The target is an Hpt domain-containing protein from Lachnospiraceae.

Target sequence: MTEEMKRELEQAGIRTEQALERFMGNEMLLERFLKKFLDDPNYGKLMKAMEEGDPKRAFEAAHTLKGVAGNLSMEPLMDAAGRITEALRKDRWEEAEALKPRIRAVYEETAGALKRIF

Starting nanobody, numbered sequentially along the chain: QVQLVESGGGLVQAGGSLRLSCAASGRTSSIFLIGWFRQAPGKEREIVGAIMWNNGLTYYADSVRGRVTISRDYAQNTVYLQMNSLKPEDTAVYYCAALSLDDPGATLKAGSYAYWGQGTQVTVSS

Computed backbone of the complex, before any changes:
């Protein structure tokens, strides 16, 4: 991973030093996982479940997205997905709906950075 | 909670092949990685490789690179470890383990994995 790539990831909120520690300093492995995140279906599943009014599928997608983001040290995305997860756990649908613009903005920023780098 | 059950171990001649299975059940949606570990007599558990549960991305330790393949059967919630060109040094108890989405940790260290199978013995004779 180049220094330019690390700076761009960090500008998008990805904690690169922490992520490298999770992968035992293996930069090539971390890069493979970050690139593969662009194929992760859970953001799309979350948006579709919320459009269809399906709280159970929305919870599952948000919870999975939170966990994937957390394991890759994508802190803004983990936080945004976590807030939706907790709203849905409490059966507060309107609160979850109100959080959609935030997770969309954070997801687009995170995925956008990954697309530019990889 | 996640339950893991290994199978497919046994005795094999050097140069032979063996396929291990890891059947996952319970809250499998909470799995981030399935790791294959092995422990030879008198040694610590070491990673053999891992597979990312939801997308199939794989990692292999240098000691087995080119000789093993990890794959997943999504319909059966089962992960396979295909081992080829087996050597006596591959003799060990093989474990599958799950790294949870809820407890991020070091992806290649046994201590970060919350759920473990019972293990299956692989013995490679010369």
């Amino acid at each position: 991973m180049t220094e330019e790539m690390k700076r761009e990831l960090e500008q998008a909120g990805i904690r690169t030093e922490q992520a490298l520690e999770r992968f035992m300093g293996n930069e090539m492995l971390l890069e493979r996982f970050l690139k593969k995140f662009l194929d992760d279906p859970n953001y799309g599943k979350l948006m579709k479940a919320m459009e269809e009014g399906d709280p159970k599928r929305a919870f599952e997608a948000a919870h999975t997205l939170k966990g994937v983001a957390g394991n890759l040290s994508m802190e803004p995305l983990m936080d945004a997905a976590g807030r939706i997860t907790e709203a849905l756990r409490k059966d507060r649908w309107e609160e979850a709906e109100a959080l959609k613009p935030r997770i969309r903005a954070v997801y687009e920023e995170t995925a956008g950075a990954l697309k530019r780098i990889f | 909670q996640v339950q893991l059950v290994e199978s497919g171990g046994g005795l094999v001649q050097a140069g032979g092949s063996l396929r291990l299975s890891c059947a996952a059940s319970g809250r499998t949606s909470s799995i981030f990685l399935i790791g294959w570990f092995r422990q030879a007599p008198g040694k610590e558990r070491e990673i053999v490789g891992a597979i990312m549960w939801n997308n199939g991305l794989t990692y292999y330790a240098d000691s087995v690179r080119g000789r093993v393949t990890i794959s997943r059967d999504y319909a059966q919630n089962t992960v396979y470890l295909q081992m080829n060109s087996l050597k006596p040094e591959d003799t060990a108890v093989y474990y599958c383990a799950a790294l949870s989405l809820d407890d991020p940790g070091a992806t290649l260290k046994a201590g970060s994995y919350a759920y473990w199978g019972q293990g299956t013995q692989v013995t490679v004779s010369s």

Everything said here about structures and binding comes from computational prediction, with nothing measured.

Problem: What's the binding verdict on p.Ser29Arg, p.Phe32Leu, p.Thr58Val and p.Leu108Gln together?

Solution: Unfavorable: much weaker predicted binding. In the starting binder, Phe32 rests against target Phe33 and Asn71, Leu108 lies on target Met24 and Leu29, the Thr58 backbone hydrogen-bonds to target Arg32, and Ser29 grazes target Thr64. The mutant cannot be placed reliably. Losing an aromatic ring and putting a polar amide on a hydrophobic patch may both hurt, but their effects cannot be separated. The starting design remains the baseline.

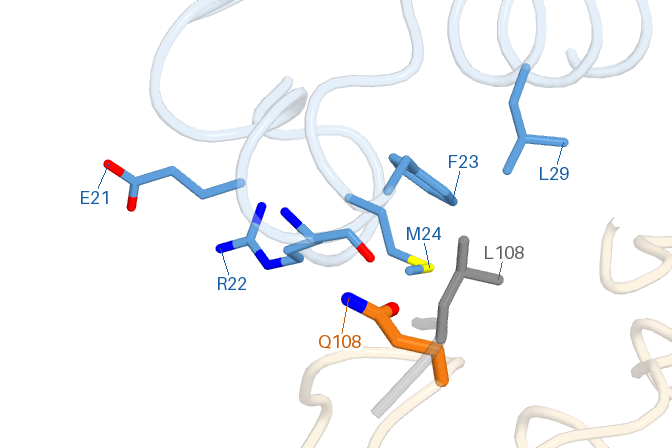
The p.Leu108Gln site with target residues Glu21 to Met24 and Leu29; close-ups show the old side chain in gray, the new in orange and target residues in blue. Dashes in these pictures mark polar contacts in a single prediction; some don't hold up in repeat predictions, and the text doesn't count them.

Problem: Does combining p.Leu57Trp, p.Thr58Glu, p.Gly105Asp and p.Lys109Asn compromise recognition of the target?

Solution: No, predicted recognition is about the same, although the binder sits differently. Where Leu57 touches target Arg32, Phe33 and Lys36, the larger tryptophan leaves Arg32 and adds Phe37, Asp40, Val68 and Leu72. Binder position 58 loses its hydrogen bond, position 109 leaves target Met24, and Asp105 only brushes the target. The tryptophan's broad contact may offset these losses. None of the four is kept.

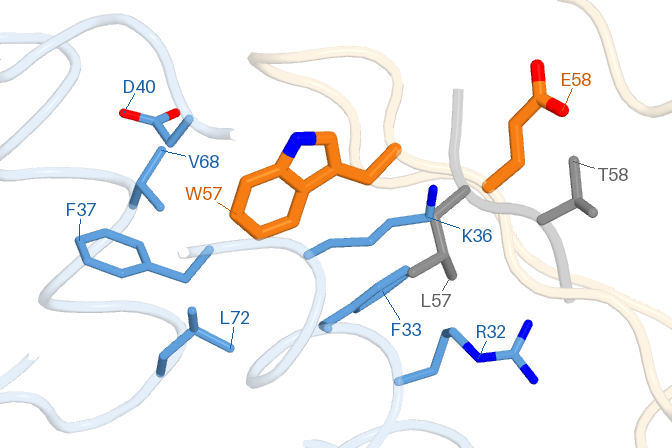
Substitutions p.Leu57Trp and p.Thr58Glu with target Arg32, Phe33, Lys36, Phe37, Asp40, Val68 and Leu72.

Problem: Could p.Ala106Tyr cost the binder some of its grip on the target?

Solution: No, the modelled grip tightens. Ala106, in the binder's CDR3 loop, hardly reaches target Glu21, Arg22 and Met24, whereas tyrosine settles against all three. These long side chains offer nonpolar surface even where their tips are charged, and the ring probably covers what a methyl group leaves exposed. This mutant becomes the baseline.

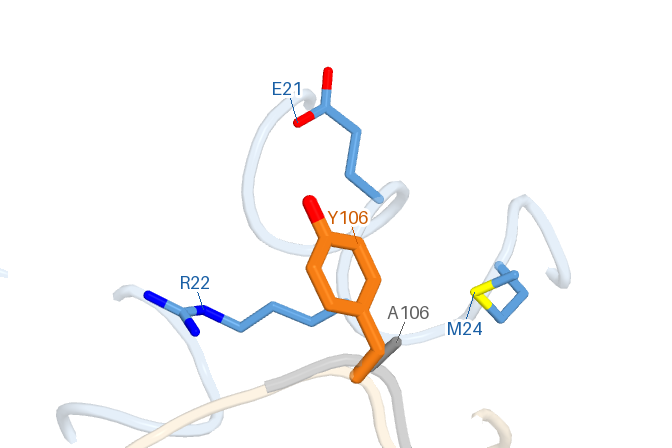
Substitution p.Ala106Tyr beside target Glu21, Arg22 and Met24.

Problem: What's the verdict on p.Asn55Glu?

Solution: Unfavorable: binding is predicted to be far weaker. Asn55, in CDR2, lies against target Lys36. Glutamate might seem a natural partner for that lysine, but it forms a salt bridge with target Arg32 instead, and the binder docks differently. The new charge pair apparently cannot make up for the arrangement it replaces. The baseline stands.

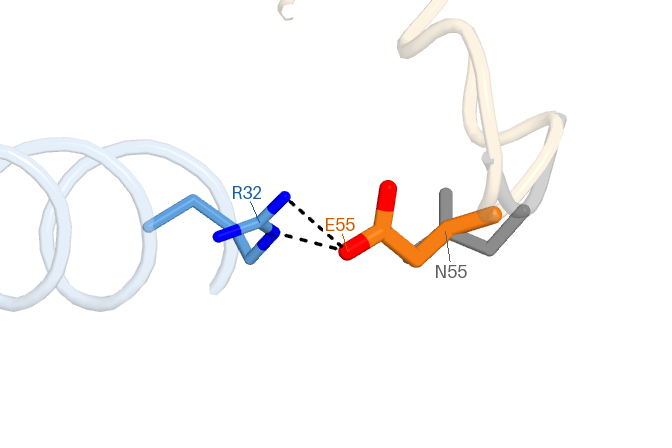
Substitution p.Asn55Glu with target Arg32, the old binder laid onto the new pose.

Problem: Do p.Asn54Ile, p.Asn55Thr, p.Asp103Lys and p.Thr107Ile together compromise recognition?

Solution: No, predicted recognition improves. Binder position 107 gives up a side-chain hydrogen bond to the backbone of target Arg22 but keeps the bond between their backbones, and isoleucine extends its contact from target Phe23 to Leu29 and Phe33. Position 54 trades a glancing touch on target Thr64 for packing against Pro41. Thr55 still meets target Lys36, and position 103 has no lasting contact before or after. Added hydrophobic packing is a plausible cause, though no single substitution can claim the credit. All four enter the baseline.

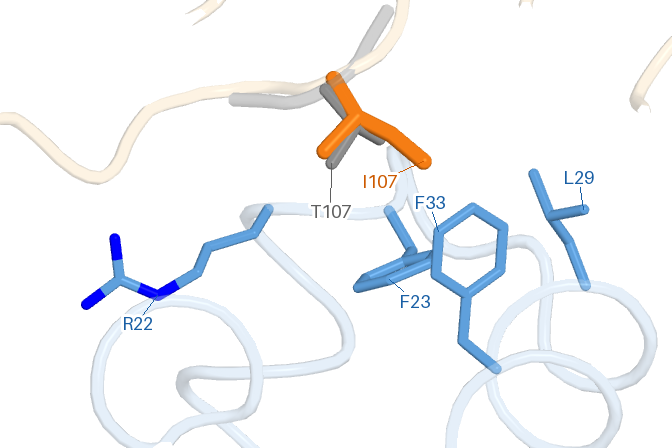
Substitution p.Thr107Ile with target Arg22, Phe23, Leu29 and Phe33.

Problem: Could p.Thr55Ala cost the binder some grip?

Solution: Yes, the predicted grip loosens. Both residues lie against target Lys36, so the contacts alone do not explain the drop. Threonine's hydroxyl and methyl groups may fit alongside the lysine better than the shorter alanine can. Thr55 stays.

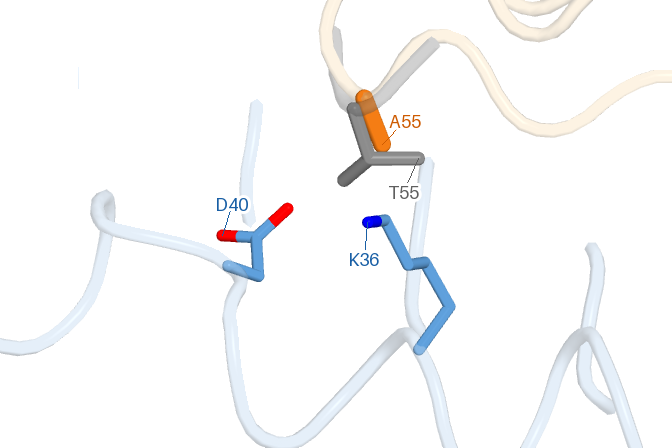
Substitution p.Thr55Ala near target Lys36 and Asp40.

Problem: What's the binding verdict on a mutant carrying p.Phe32Tyr, p.Leu57Ser, p.Ile107Leu and p.Lys109Glu?

Solution: Unfavorable: much weaker computed binding. In the baseline, binder Phe32, Leu57 and Ile107 all converge on target Phe33, while Lys109 leans on target Met24. No dependable pose emerges for the mutant. Altering three neighbors of one hydrophobic ring, two of them toward polarity, may dismantle that cluster, though the charge reversal could also contribute. The baseline is unchanged.

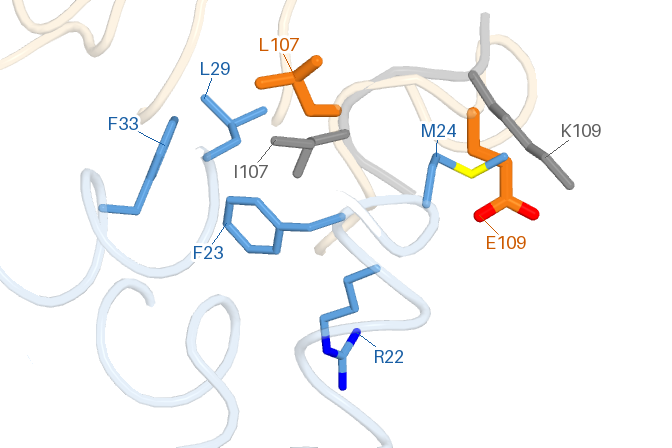
Substitutions p.Ile107Leu and p.Lys109Glu, laid onto the earlier design's pose, with target Arg22, Phe23, Met24, Leu29 and Phe33.

Problem: Does p.Gly105Tyr compromise recognition of the target?

Solution: Yes, recognition is predicted to suffer. Gly105 skims target Arg22 and Asn71, and tyrosine, for all its size, only skims Arg22. Elsewhere, binder Asp102 loses its hydrogen bond to target His63, Pro104 leaves target Gly70, and Ile107 leaves target Leu29. The ring may disturb CDR3 without adding useful packing, but these particular losses need not be the cause. Gly105 stays.

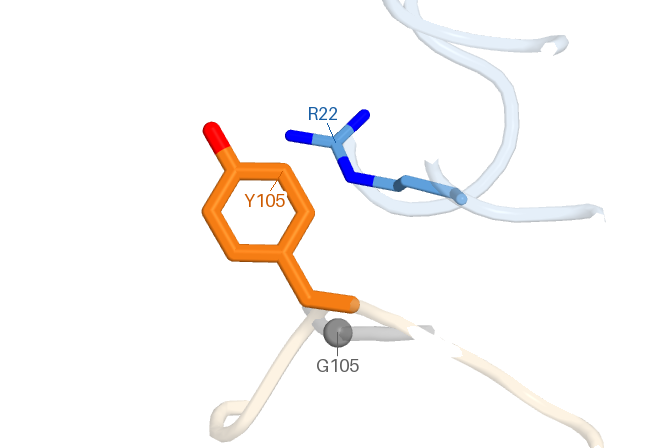
Substitution p.Gly105Tyr beside target Arg22.

Problem: Could p.Leu57Ile cost the binder some of its hold?

Solution: Yes, the modelled hold loosens sharply. Isoleucine meets the same target residues as leucine, Arg32, Phe33 and Lys36, yet binder Ile107 loses contact with target Leu29 and Phe33. Isoleucine branches closer to the backbone, and that shape may upset how CDR2 and CDR3 share the Phe33 ring. Equal size and hydrophobicity do not make residues interchangeable. The baseline keeps Leu57.

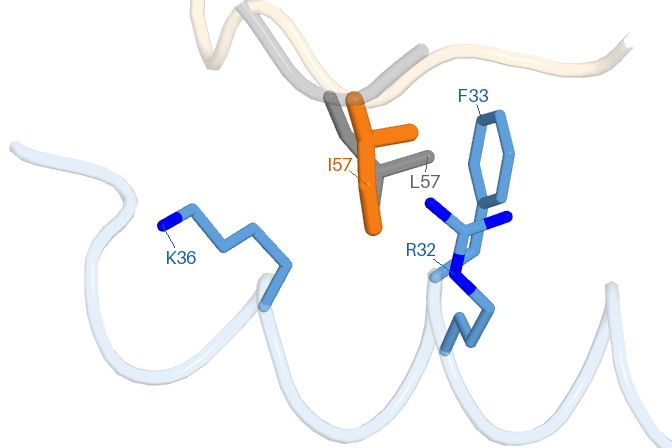
Substitution p.Leu57Ile with target Arg32, Phe33 and Lys36.

Problem: What's the verdict on p.Gly105Gln?

Solution: Indifferent: no real change in predicted binding. Like glycine, glutamine only grazes target Arg22 and Asn71. Binder Pro104 gains contact with target Arg22 and Tyr106 gains a hydrogen bond to target Glu21, while Asp102 loses its bond to target His63 and Ile107 parts from target Leu29. The flexible side chain seems to be accommodated, with gains and losses roughly cancelling. It is not carried forward.

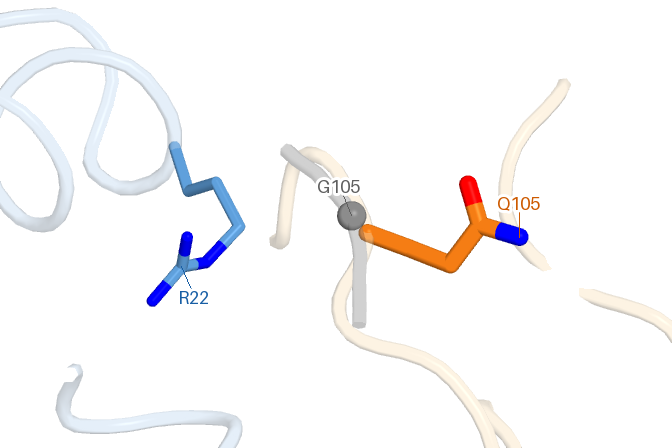
Substitution p.Gly105Gln beside target Arg22.

Problem: Does the combination of p.Leu57Trp, p.Thr58Gln, p.Leu101His and p.Gly105Trp compromise recognition?

Solution: Yes, predicted recognition is severely compromised. Baseline Leu101 nestles against Thr64, Gly67 and Val68 on a target helix, Leu57 and Thr58 hold the region around target Arg32, and Gly105 makes only faint contact. The mutant's placement is too uncertain to assign contacts. Polar histidine may suit the helix surface poorly, and two tryptophans may crowd the loops, but the blame cannot be divided. All four are dropped.

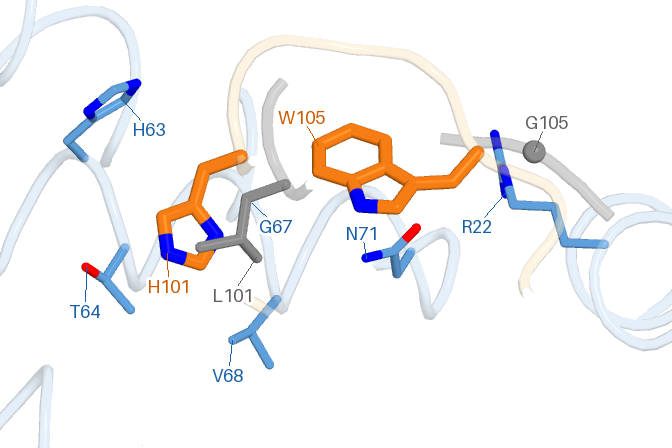
Substitutions p.Leu101His and p.Gly105Trp with target Arg22, His63, Thr64, Gly67, Val68 and Asn71.

Problem: Could p.Ser100Ala cost the binder some grip?

Solution: No, the computed grip tightens. Serine and alanine both scarcely reach target Asn71. Binder Pro104 shifts its contact from target Gly70 to Arg22, Asp102 loses its bond to target His63, and Ile107 leaves target Leu29. The same losses accompany p.Gly105Tyr, so they alone do not decide the outcome. The contacts offer no clear explanation; perhaps removing the hydroxyl lets CDR3 settle better. Ala100 joins the baseline.

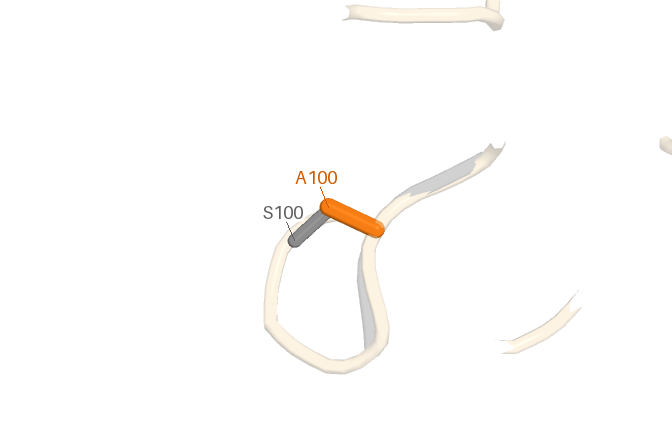
Substitution p.Ser100Ala, with no target residue close enough to be drawn.

Problem: What's the binding verdict on p.Thr55Gly?

Solution: Unfavorable: weaker predicted binding. Threonine's packing against target Lys36 gives way to a backbone hydrogen bond with that residue, and binder Ile107 regains target Leu29. These gains apparently fail to repay the loss of the side chain, and glycine may also make CDR2 floppier. Thr55 is retained.

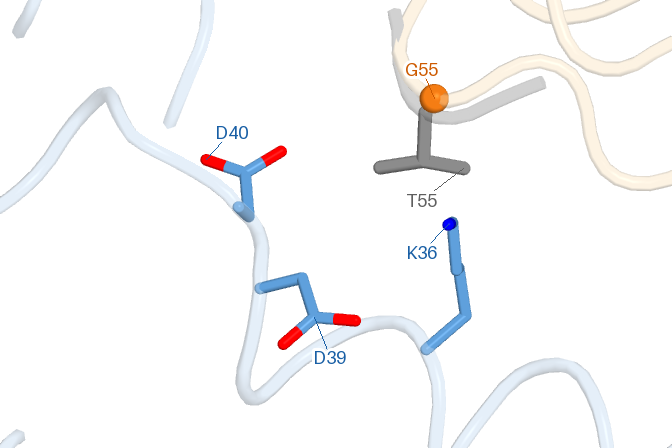
Substitution p.Thr55Gly near target Lys36, Asp39 and Asp40.

Problem: Does p.Thr55Lys compromise recognition of the target?

Solution: Yes, modelled recognition declines. Lysine keeps the contact with target Lys36, adds Asp39 and Pro41, and hydrogen-bonds to the Asp39 backbone, so the contacts do not account for the result. Ordering a long side chain next to another positive charge may cost more than it returns. The baseline stands.

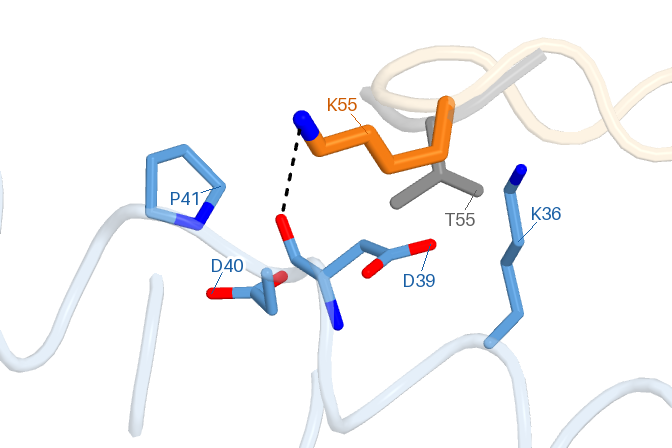
Substitution p.Thr55Lys with target Lys36, Asp39, Asp40 and Pro41.

Problem: Could p.Leu57Phe cost the binder some of its grip?

Solution: Yes, the predicted grip loosens greatly. Phenylalanine still touches target Arg32, Phe33 and Lys36, but the backbone of neighboring binder Thr58 loses its hydrogen bond to Arg32. The rigid ring may nudge that backbone away. Together with the isoleucine result, this suggests that the site, in this pose, selects for leucine's shape. Leu57 stays.

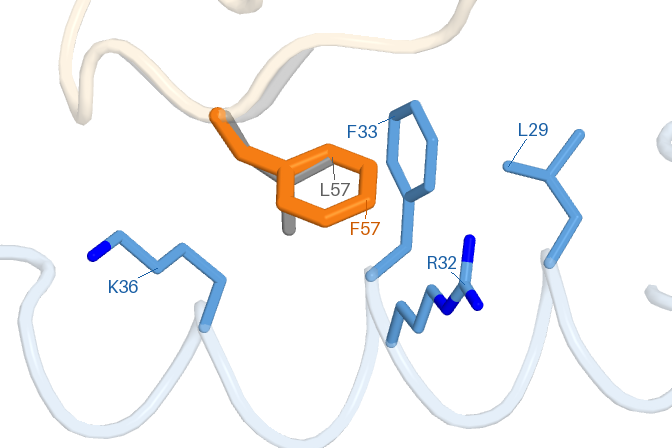
Substitution p.Leu57Phe with target Leu29, Arg32, Phe33 and Lys36.

Problem: What's the verdict on p.Phe32Leu, p.Tyr59Ala, p.Ile107Glu and p.Leu108Met together?

Solution: Unfavorable: far weaker binding is expected. The binder shifts, and Glu107 finds no stable partner, forfeiting isoleucine's backbone bond to target Arg22 and its packing against Phe23 and Phe33. Binder position 32 also leaves target Phe33, position 59 moves from target Leu29 to Phe33, and position 108 from target Met24 to Arg22. A carboxylate probably suits that aromatic patch badly, although its effect is not isolated. Nothing is kept.

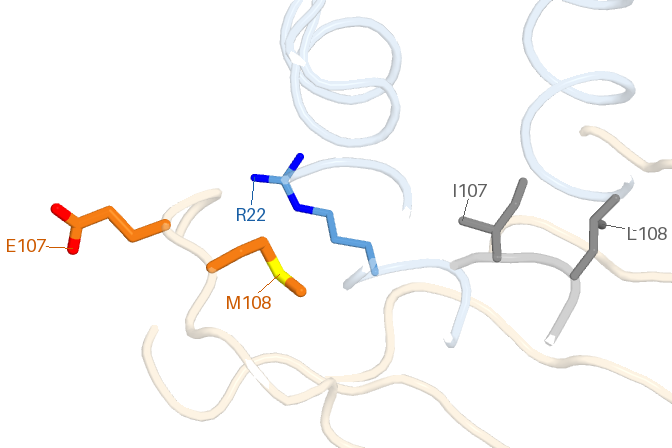
Substitutions p.Leu108Met and p.Ile107Glu with target Arg22, the old binder laid onto the new pose.

Problem: Does p.Leu101Ile compromise recognition?

Solution: No, predicted recognition is essentially unaffected. Either residue covers target Thr64, Gly67 and Val68 and makes a backbone hydrogen bond to Asn71, and binder Ile107 regains target Leu29. This helix surface appears more tolerant of branching than the site around binder position 57. The baseline keeps Leu101.

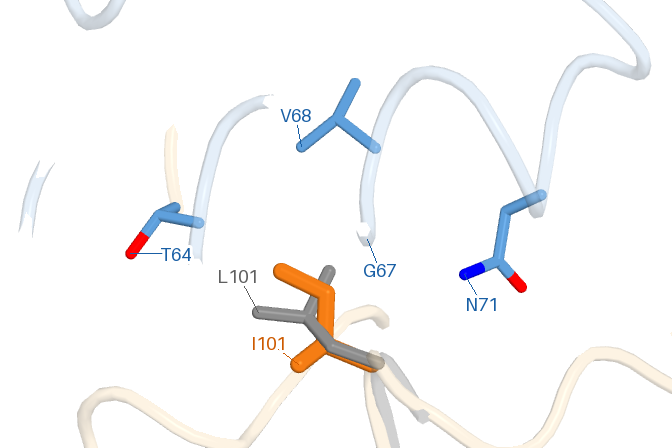
Substitution p.Leu101Ile with target Thr64, Gly67, Val68 and Asn71.

The best design overall carries p.Asn54Ile, p.Asn55Thr, p.Ser100Ala, p.Asp103Lys, p.Ala106Tyr and p.Thr107Ile. It is predicted to bind far better than the starting nanobody, and its interface is modelled with confidence.

Final sequence: QVQLVESGGGLVQAGGSLRLSCAASGRTSSIFLIGWFRQAPGKEREIVGAIMWITGLTYYADSVRGRVTISRDYAQNTVYLQMNSLKPEDTAVYYCAALALDKPGYILKAGSYAYWGQGTQVTVSS

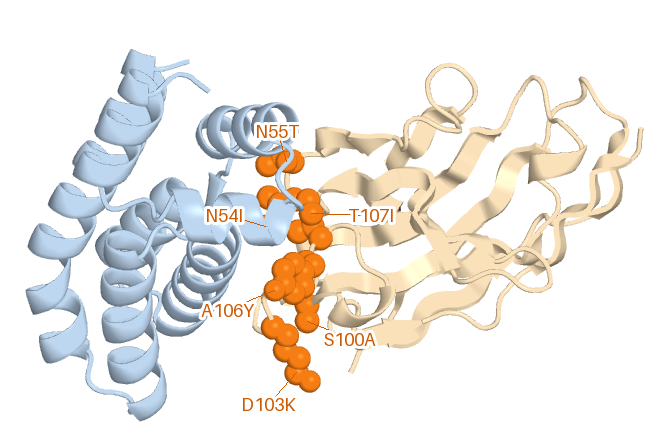
The whole final complex, with the target in pale blue, the binder in pale orange and the side chains that differ from the start as orange spheres.

What, then, does this target want from a binder? The predictions favor a hydrophobic cluster around target Phe33, supplied by binder Phe32, Leu33, Met52, Leu57 and Ile107. Backbone hydrogen bonds flank it, from Thr58 to target Arg32 and from Ile107 to target Arg22. They also favor tyrosine at 106, which covers target Glu21, Arg22 and Met24 and hydrogen-bonds to Glu21, along with alanine over serine at 100 and either leucine or isoleucine at 101. Beside target Lys36, threonine at 55 does better than alanine, glycine or lysine. Further packing comes from binder Ile54 on target Pro41, Tyr59 on target Leu29, Pro104 on target Arg22 and Asn71, and Leu108 and Lys109 on target Met24.

The predictions disfavor isoleucine or phenylalanine at binder position 57, glutamate or lysine at 55, and tyrosine at 105, where glycine or glutamine serves. Mutants that put polar residues in place of Leu57, Leu101, Ile107 or Leu108 also fare badly, though always alongside other substitutions. An extra salt bridge or hydrogen bond is no guarantee of stronger predicted binding here, and the favored designs add close packing while preserving the fit around target Phe33.